Biochemist: The starting design is a 64-residue minibinder against holo-[acyl-carrier-protein] synthase from Halothermothrix orenii.

The target sequence is: MIRGIGIDIVEVNRISDMVDKWGERFLNKVYTPYEVNYCKFKSNTYECLAGRFAAKEAFVKMLGTGFKHIYFKDIEVRSDEKGKPYLRIKGNADRLTKESGIKRIHLSISHERKFAIAFVVGEEG

The binder starts as: QYEDEFLRDFRRFLRERGLNEEFESVIKRKGLNESEIVRIFLEFDGRSEAEIKRIAKKLLEELQ

Predicted structure:
């Protein structure tokens, strides 16, 4: 049974502008070291970062609680051996997920030059 | 908790535009964390002054 869905769209330029202005100070507030290192080696680093930002936003929308004491870094986008993205969660994100009866989380990310979009589905086990 | 340079710059951004008192009140009242503050700052980045005023009004209404 699906417990929630969330979708978010992010302008790549918003992410690139923040990185250009603030560098690591912005990156360290939003992304884990894994996510930064992963995107650094992509041909389009800012699309990669924007997709991860959209994924974190979509996750929060899927929960339906707002960011309510959740930190961006508690929601980590990882890639499996085939390159498929998935979420690793901790902290209040993990606690709220469990309280909502969600046992499986699905993630899809797509991006085009100007925009990144992410879709998150939470289902009970 | 230690205030870092990013949050300090955001507060300066708000003061330059006369928005600091309204947003500081909401941040304190709602207990917004750093990630929530970053989300607000990202809404303003790269916008014209007219757009910033419009976005600020909308955000303050939503955060009430």
């Amino acid at each position: 049974m699906i417990r929630g869905i969330g979708i978010d769209i992010v302008e790549v330029n918003r992410i690139s502008d923040m990185v250009d202005k603030w560098g690591e100070r912005f990156l360290n507030k939003v992304y884990t070291p894994y996510e930064v290192n992963y995107c650094k080696f992509k041909s389009n680093t800012y699309e990669c970062l924007a997709g991860r930002f959209a994924a974190k936003e979509a996750f929060v929308k899927m929960l339906g609680t707002g960011f309510k004491h959740i930190y961006f870094k508690d929601i980590e986008v990882r890639s499996d051996e085939k390159g498929k993205p998935y979420l690793r969660i901790k902290g209040n994100a993990d606690r709220l997920t469990k309280e909502s009866g969600i046992k499986r989380i699905h993630l899809s990310i797509s991006h085009e030059r100007k925009f990144a979009i992410a879709f998150v589905v939470g289902e009970e086990g | 908790q230690y205030e870092d340079e990013f949050l300090r710059d955001f507060r300066r951004f708000l003061r330059e535009r006369g928005l600091n008192e309204e947003f500081e009140s909401v941040i304190k009242r709602k207990g917004l964390n750093e990630s929530e503050i970053v989300r607000i700052f990202l809404e303003f980045d790269g916008r014209s002054e007219a757009e910033i005023k419009r976005i600020a009004k909308k955000l303050l209404e939503e955060l009430q």

How does it sit?

Structural biologist: The structures are predicted, and every effect on binding is a computational judgement of the modelled interface, not a measurement. The binder presents its first and third helices. From the first, Phe6 rests against target Met18, Trp22, Phe26 and Lys29. From the third, Ser35, Val38 and Arg39 gather around target Phe72, while Phe41 and Leu42 meet target Met18. Acidic binder residues form salt bridges with the target's Lys21, Arg25 and Lys29.

Biochemist: Each round is compared with the best design so far, the reference. What does F6E do?

Structural biologist: Computed binding goes down sharply. The binder loses the ring lying against target Met18, Trp22, Phe26 and Lys29, and cannot be placed reliably. A charged carboxylate probably suits that largely greasy surface poorly.

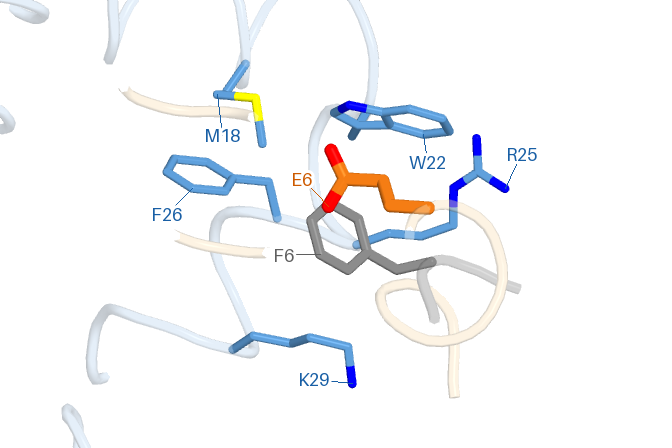
F6E overlaid on the earlier pose, with the old side chain gray, the new one orange, and target Met18, Trp22, Arg25, Phe26 and Lys29 blue. The close-ups each come from a single predicted structure, whose polar contacts are dashed; the text follows the consensus of the predictions, so the two can differ.

Biochemist: And E36I, in the third helix?

Structural biologist: It ranks lower, so the start remains the reference. Binder Glu36 lies against target Phe67, but with isoleucine the binding position becomes uncertain. A flexible, polar side chain may fit here better than a branched hydrocarbon.

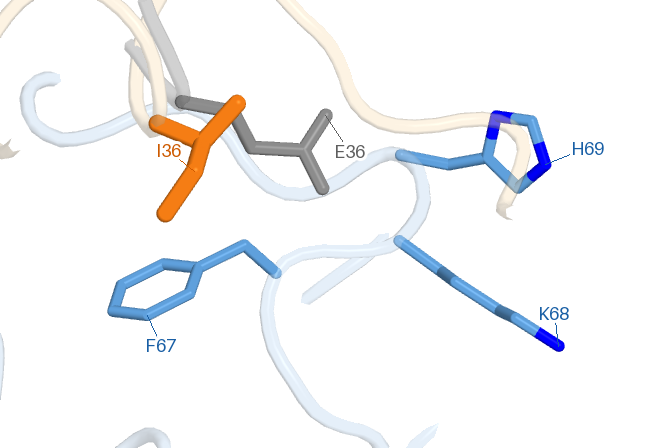
E36I beside target Phe67, Lys68 and His69.

Biochemist: What about D45Y, in the loop after that helix?

Structural biologist: The modelled interface improves, and this becomes the reference. Binder Asp45 pairs with target Lys21 but sits near the like charge of target Asp17. Tyrosine keeps the backbone hydrogen bond to target Arg14 and spreads across the target's Asp17, Met18 and Trp22. Less repulsion and more packing plausibly outweigh losing both the salt bridge and binder Val38's contact with target Phe26.

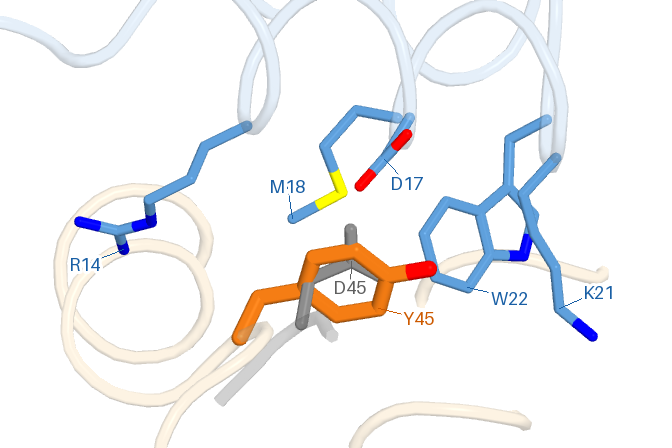
D45Y among target Arg14, Asp17, Met18, Lys21 and Trp22.

Biochemist: How does E34K+Y45V fare?

Structural biologist: The modelled interaction gets much weaker, with no dependable arrangement of the pair. Lysine puts a positive charge where binder Glu34, in the third helix, pairs with target Lys29, and valine removes the ring covering target Met18 and Trp22. Either could be responsible, and neither is kept.

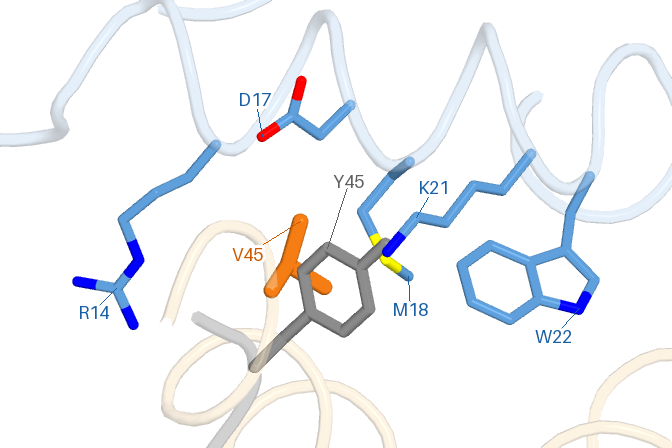
Y45V with target Arg14, Asp17, Met18, Lys21 and Trp22.

Biochemist: F6Y adds a hydroxyl to the ring. What follows?

Structural biologist: It ranks far lower, and the binder's placement is unresolved. Perhaps the site between target Met18, Trp22, Phe26 and Lys29 lacks room or a partner for that hydroxyl. Together with F6E, this suggests a preference for a nonpolar side chain, and binder Phe6 stays.

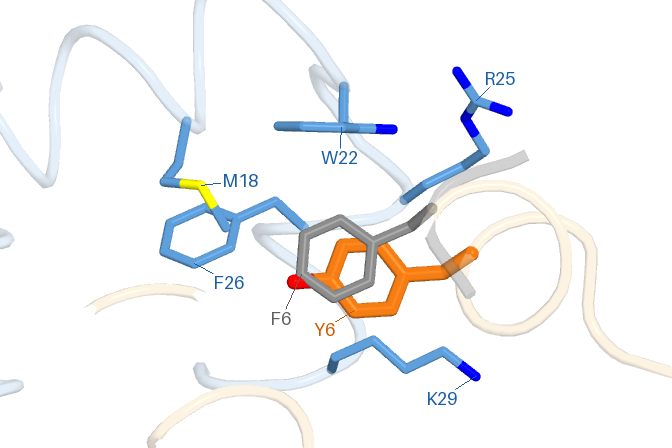
F6Y against target Met18, Trp22, Arg25, Phe26 and Lys29.

Biochemist: What happens with G31L, in the loop before the third helix?

Structural biologist: Computed binding is essentially unchanged, so glycine stays. The backbone hydrogen bond from binder Gly31 to target His69 disappears, and leucine finds no lasting partner. Binder Asn33 trades target His69 for the backbone of target Phe67, while binder Val38 regains target Phe26. These exchanges may cancel out.

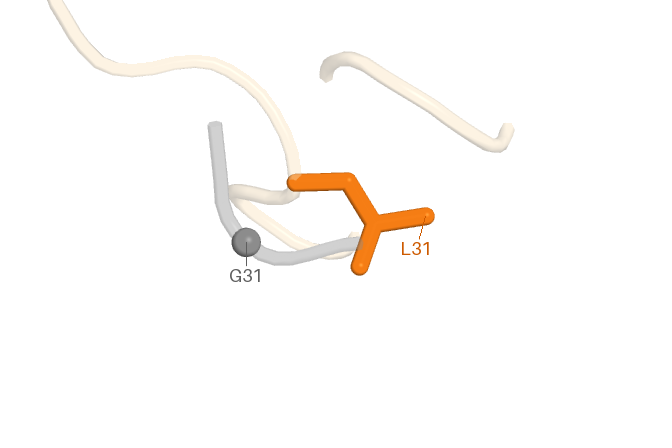
G31L with the old binder overlaid on the new pose and no target residue near enough to draw.

Biochemist: And S35F, early in the third helix?

Structural biologist: The modelled interface deteriorates badly. Binder Ser35 tucks against target Tyr71 and Phe72 and hydrogen-bonds to the latter's backbone. Phenylalanine has no hydroxyl and is probably too bulky there, though the variant gives no trustworthy complex to inspect.

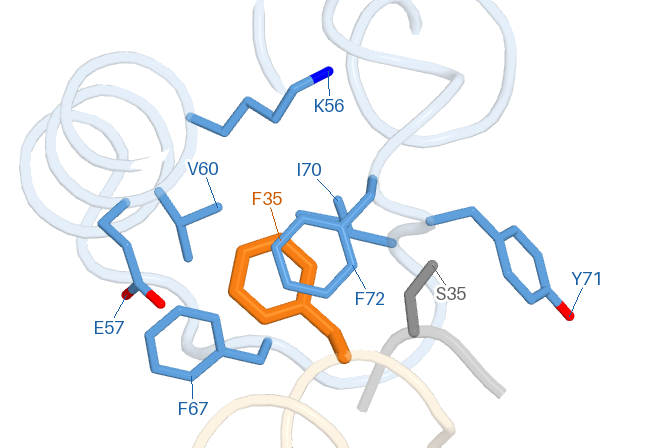
S35F among target residues including Glu57, Phe67, Tyr71 and Phe72.

Biochemist: Further along that helix, what does I40L do?

Structural biologist: Computed binding goes down, so isoleucine remains. Neither side chain steadily touches the target, yet binder Gly31 and Asn33 lose their contacts with target His69. The different branching might alter the binder's own packing and so disturb that loop.

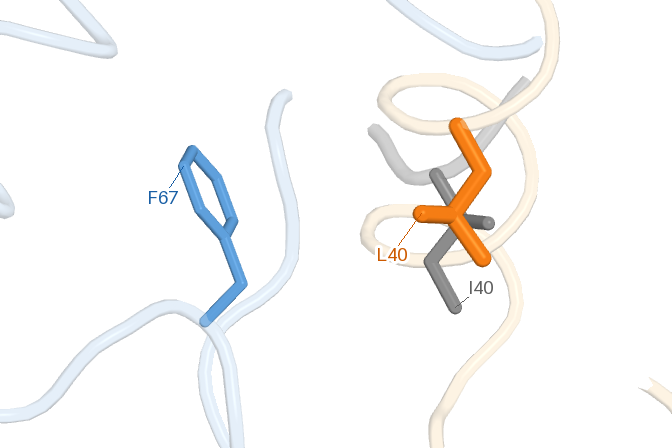
I40L with target Phe67.

Biochemist: What about R47Q, in the loop beyond?

Structural biologist: It probably ranks lower, though the call is uncertain, and the reference stands. Binder Arg47 lies against target Arg14 despite their like charges. Glutamine keeps the packing and removes the repulsion, so the contacts do not explain a decline.

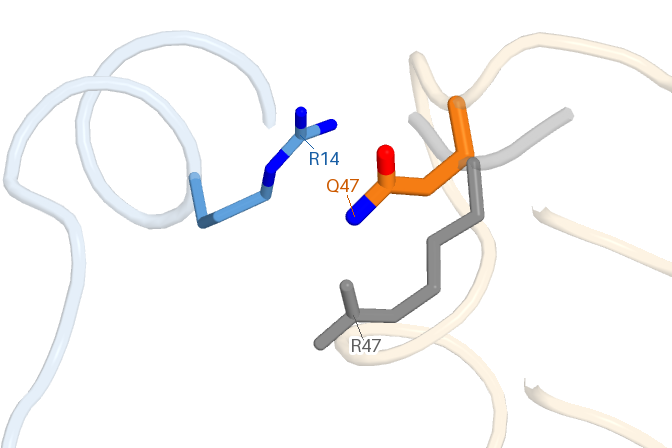
R47Q next to target Arg14.

Biochemist: Back in the first helix, how does L7F compare?

Structural biologist: The modelled interaction gets stronger, and L7F joins D45Y in the reference. Binder Leu7 only grazes target Lys29, whereas phenylalanine settles against it, presumably along the hydrocarbon part of the lysine. The gain comes even though binder Phe6 loses contact with target Met18 and binder Glu34 loses its salt bridge to that lysine.

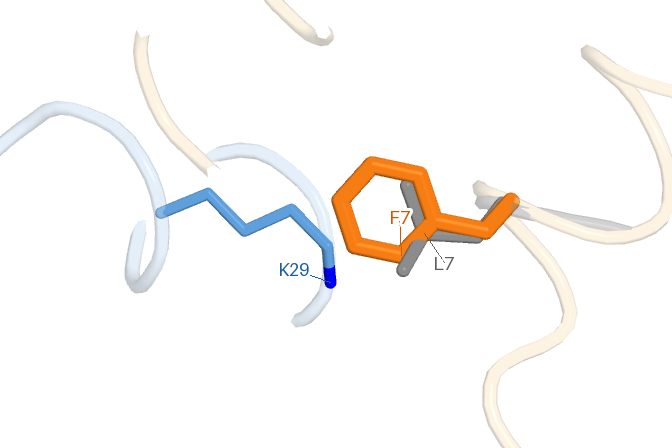
L7F beside target Lys29.

Biochemist: What is the result for S35R?

Structural biologist: A large drop in computed binding, with no convincing docking position. Arginine is polar but much longer than the binder serine that bonds to the backbone of target Phe72. Since phenylalanine fares similarly, size looks like the shared problem. Serine stays.

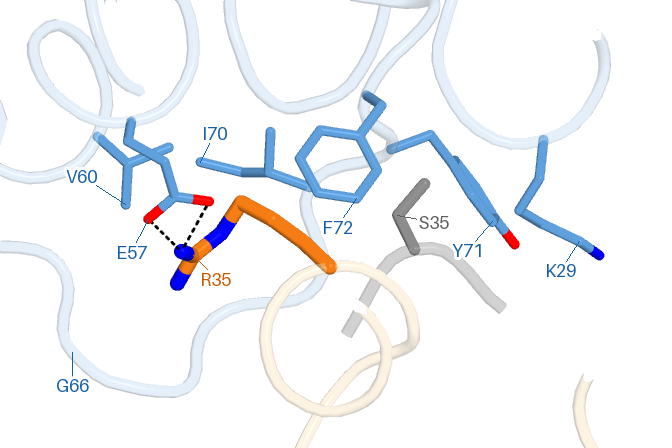
S35R among target residues including Lys29, Glu57, Tyr71 and Phe72.

Biochemist: And L42F, toward the end of the third helix?

Structural biologist: Computed binding goes up, and the change is carried forward. Binder Leu42 touches target Met18 and Phe53 and makes a backbone hydrogen bond to target Arg14. Phenylalanine retains those and adds packing against the target's Val10, Arg14 and Ile15, apparently filling a hydrophobic hollow more completely. Binder Phe6 also recovers target Met18.

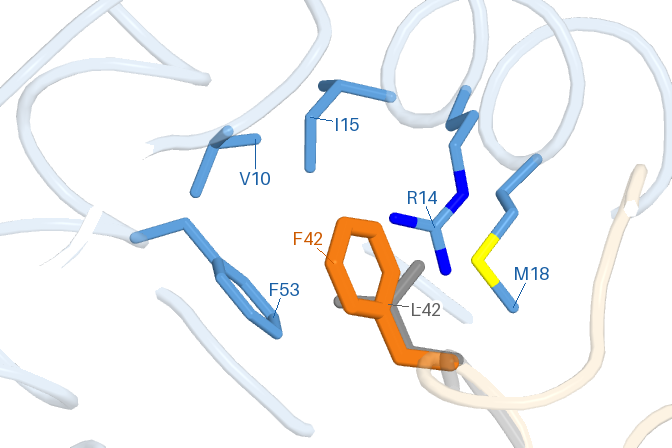
L42F with target Val10, Arg14, Ile15, Met18 and Phe53.

Biochemist: What does R17H do in the binder's first helix?

Structural biologist: It ranks about level with the reference, which keeps arginine. Neither residue has a persistent contact with the target, consistent with a position outside the interface.

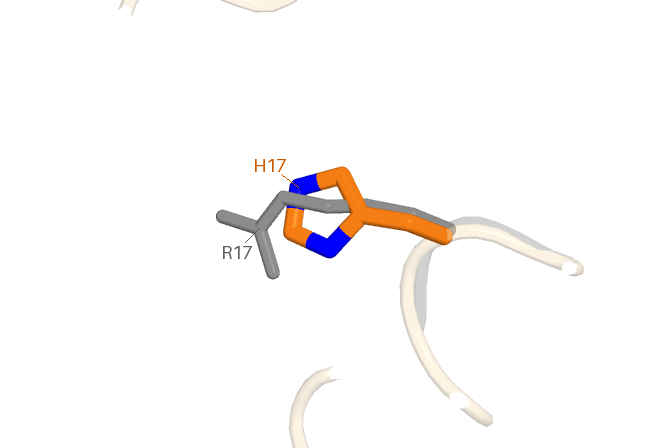
R17H, with no target residue close enough to show.

Biochemist: How about F41T, in the third helix?

Structural biologist: The modelled interaction becomes far weaker, so phenylalanine stays. Binder Phe41 leans on target Trp22. Threonine touches both that residue and target Met18, but probably cannot replace a broad aromatic surface. Nearby, binder Gly31 and Asn33 lose hydrogen bonds to target His69, and Asn33 bonds instead to the backbone of target Phe67 and Lys68.

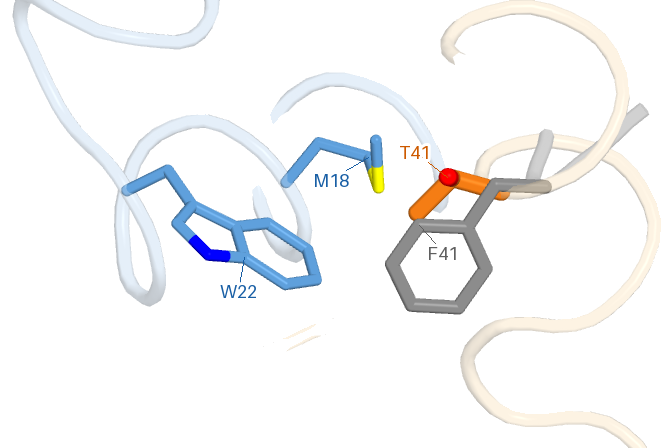
F41T against target Met18 and Trp22.

Biochemist: Next door, what comes of F42V?

Structural biologist: It ranks much lower. Valine touches target Met18, Phe26 and Phe53 but gives up the ring's contacts with target Val10, Arg14 and Ile15, suggesting it is too short. The binder shifts, losing loop contacts with target Phe67 and His69, and a new salt bridge from binder Arg47 to target Glu11 does not compensate.

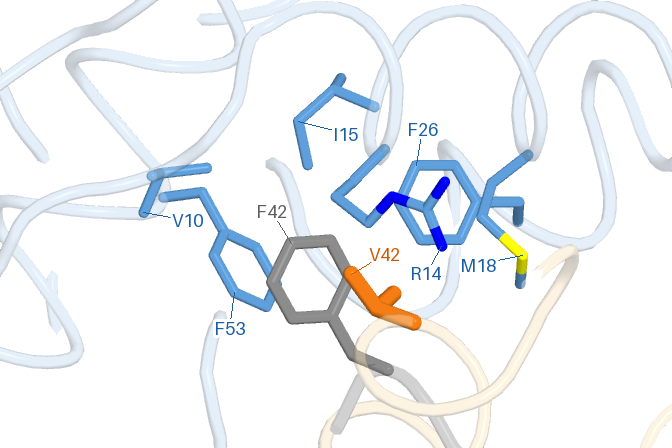
F42V with target Val10, Arg14, Ile15, Met18, Phe26 and Phe53.

Biochemist: And F42E at the same position?

Structural biologist: The modelled interface deteriorates severely, leaving the binder's location in doubt. Although target Arg14 is nearby, glutamate would bring a charge among the target's Val10, Ile15, Met18 and Phe53, where shedding water is likely costly. The reference keeps Phe42.

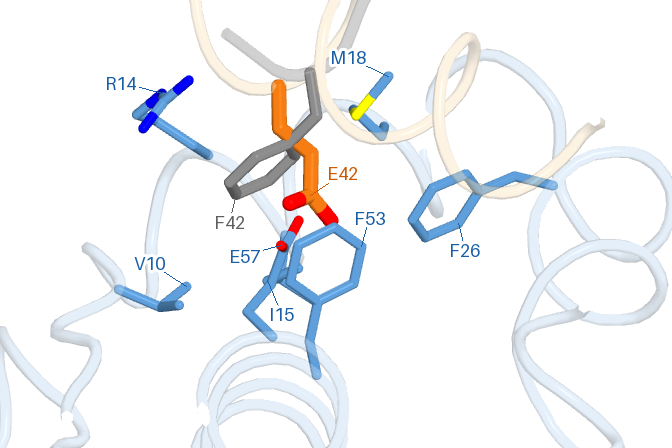
F42E overlaid on the earlier pose, with target residues including Val10, Arg14, Ile15, Met18 and Phe53.

Biochemist: What about D4L, just before the first helix?

Structural biologist: Computed binding falls steeply, and aspartate is retained. Binder Asp4 forms a salt bridge with target Lys29, while leucine makes no stable contact. Binder Phe6 also loses that lysine, and binder Glu36 loses a hydrogen bond to target His69. The aspartate may hold the lysine in place for packing, a role that the returning salt bridge from binder Glu34 seemingly cannot fill.

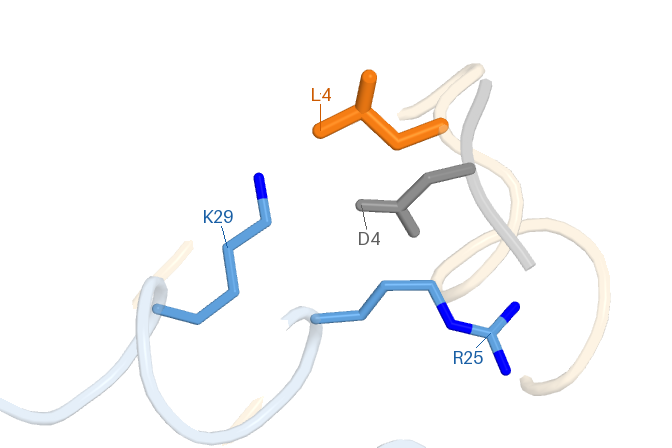
D4L near target Arg25 and Lys29.

Biochemist: How does Y2K+F44L turn out?

Structural biologist: It ranks higher and becomes the reference. Binder position 2, in the opening loop, has no regular target contact with either residue, and position 44, in the third helix, only brushes target Arg14 before and after. Binder Val38 gains target Phe26, while binder Gly31, Leu32 and Tyr45 lose target His69, Phe67 and Asp17, respectively. These contacts offer no clear explanation, and neither change can be credited alone.

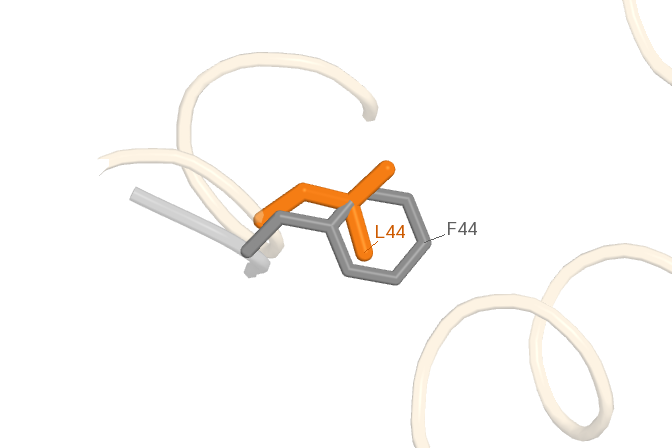
F44L, with no target residue within drawing distance.

Biochemist: And E34L+F41L, both in the third helix?

Structural biologist: The modelled interaction gets much weaker, so neither is adopted. In the reference, binder Glu34 rests on target Lys29 and binder Phe41 on target Trp22; the variant has no reliable bound geometry. Losing the acid, the ring or both could account for it.

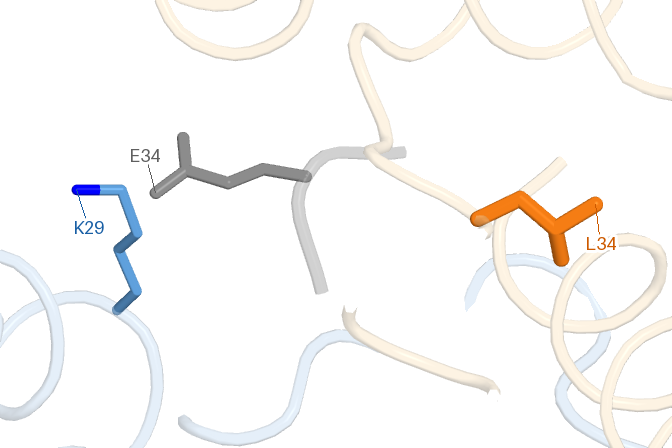
E34L overlaid on the earlier pose beside target Lys29.

Biochemist: Which design comes out best overall?

Structural biologist: The one carrying Y2K+L7F+L42F+F44L+D45Y, which ranks far higher than the start and has a confidently predicted interface.

Its sequence is: QKEDEFFRDFRRFLRERGLNEEFESVIKRKGLNESEIVRIFFELYGRSEAEIKRIAKKLLEELQ

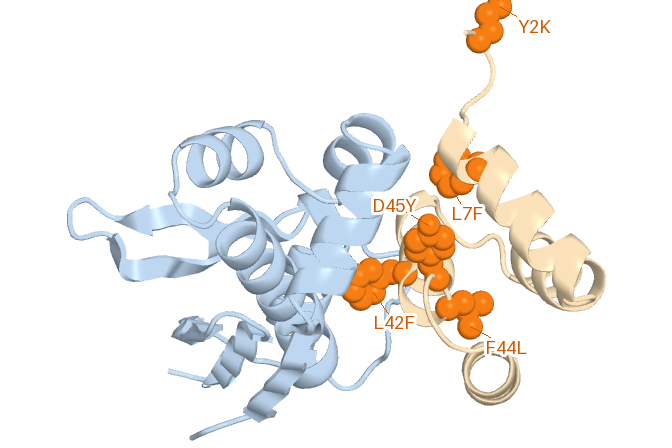
The whole final complex, with the target pale blue, the binder pale orange and the side chains that differ from the start as orange spheres.

Biochemist: So what does this target want from a binder?

Structural biologist: The predictions favor aromatic side chains over the hydrophobic surface around target Met18 and Trp22: phenylalanine at binder positions 6, 41 and 42, and tyrosine at 45. Around target Lys29 they favor both charge pairing and packing, supplied by binder Asp4 and Phe7. Along the target stretch from Phe67 to Phe72, they favor polar partners, with a small serine at binder position 35 and glutamate at 36.

They argue against bulk at binder position 35, a hydroxyl or negative charge at 6, threonine at 41, a short or acidic residue at 42, and swapping the acids at 4 and 36 for branched hydrocarbons. Binder Ile40 and probably Arg47 are worth keeping too. Binder Glu34 changes only alongside other residues, so keeping it is prudent, although its own contribution remains unresolved.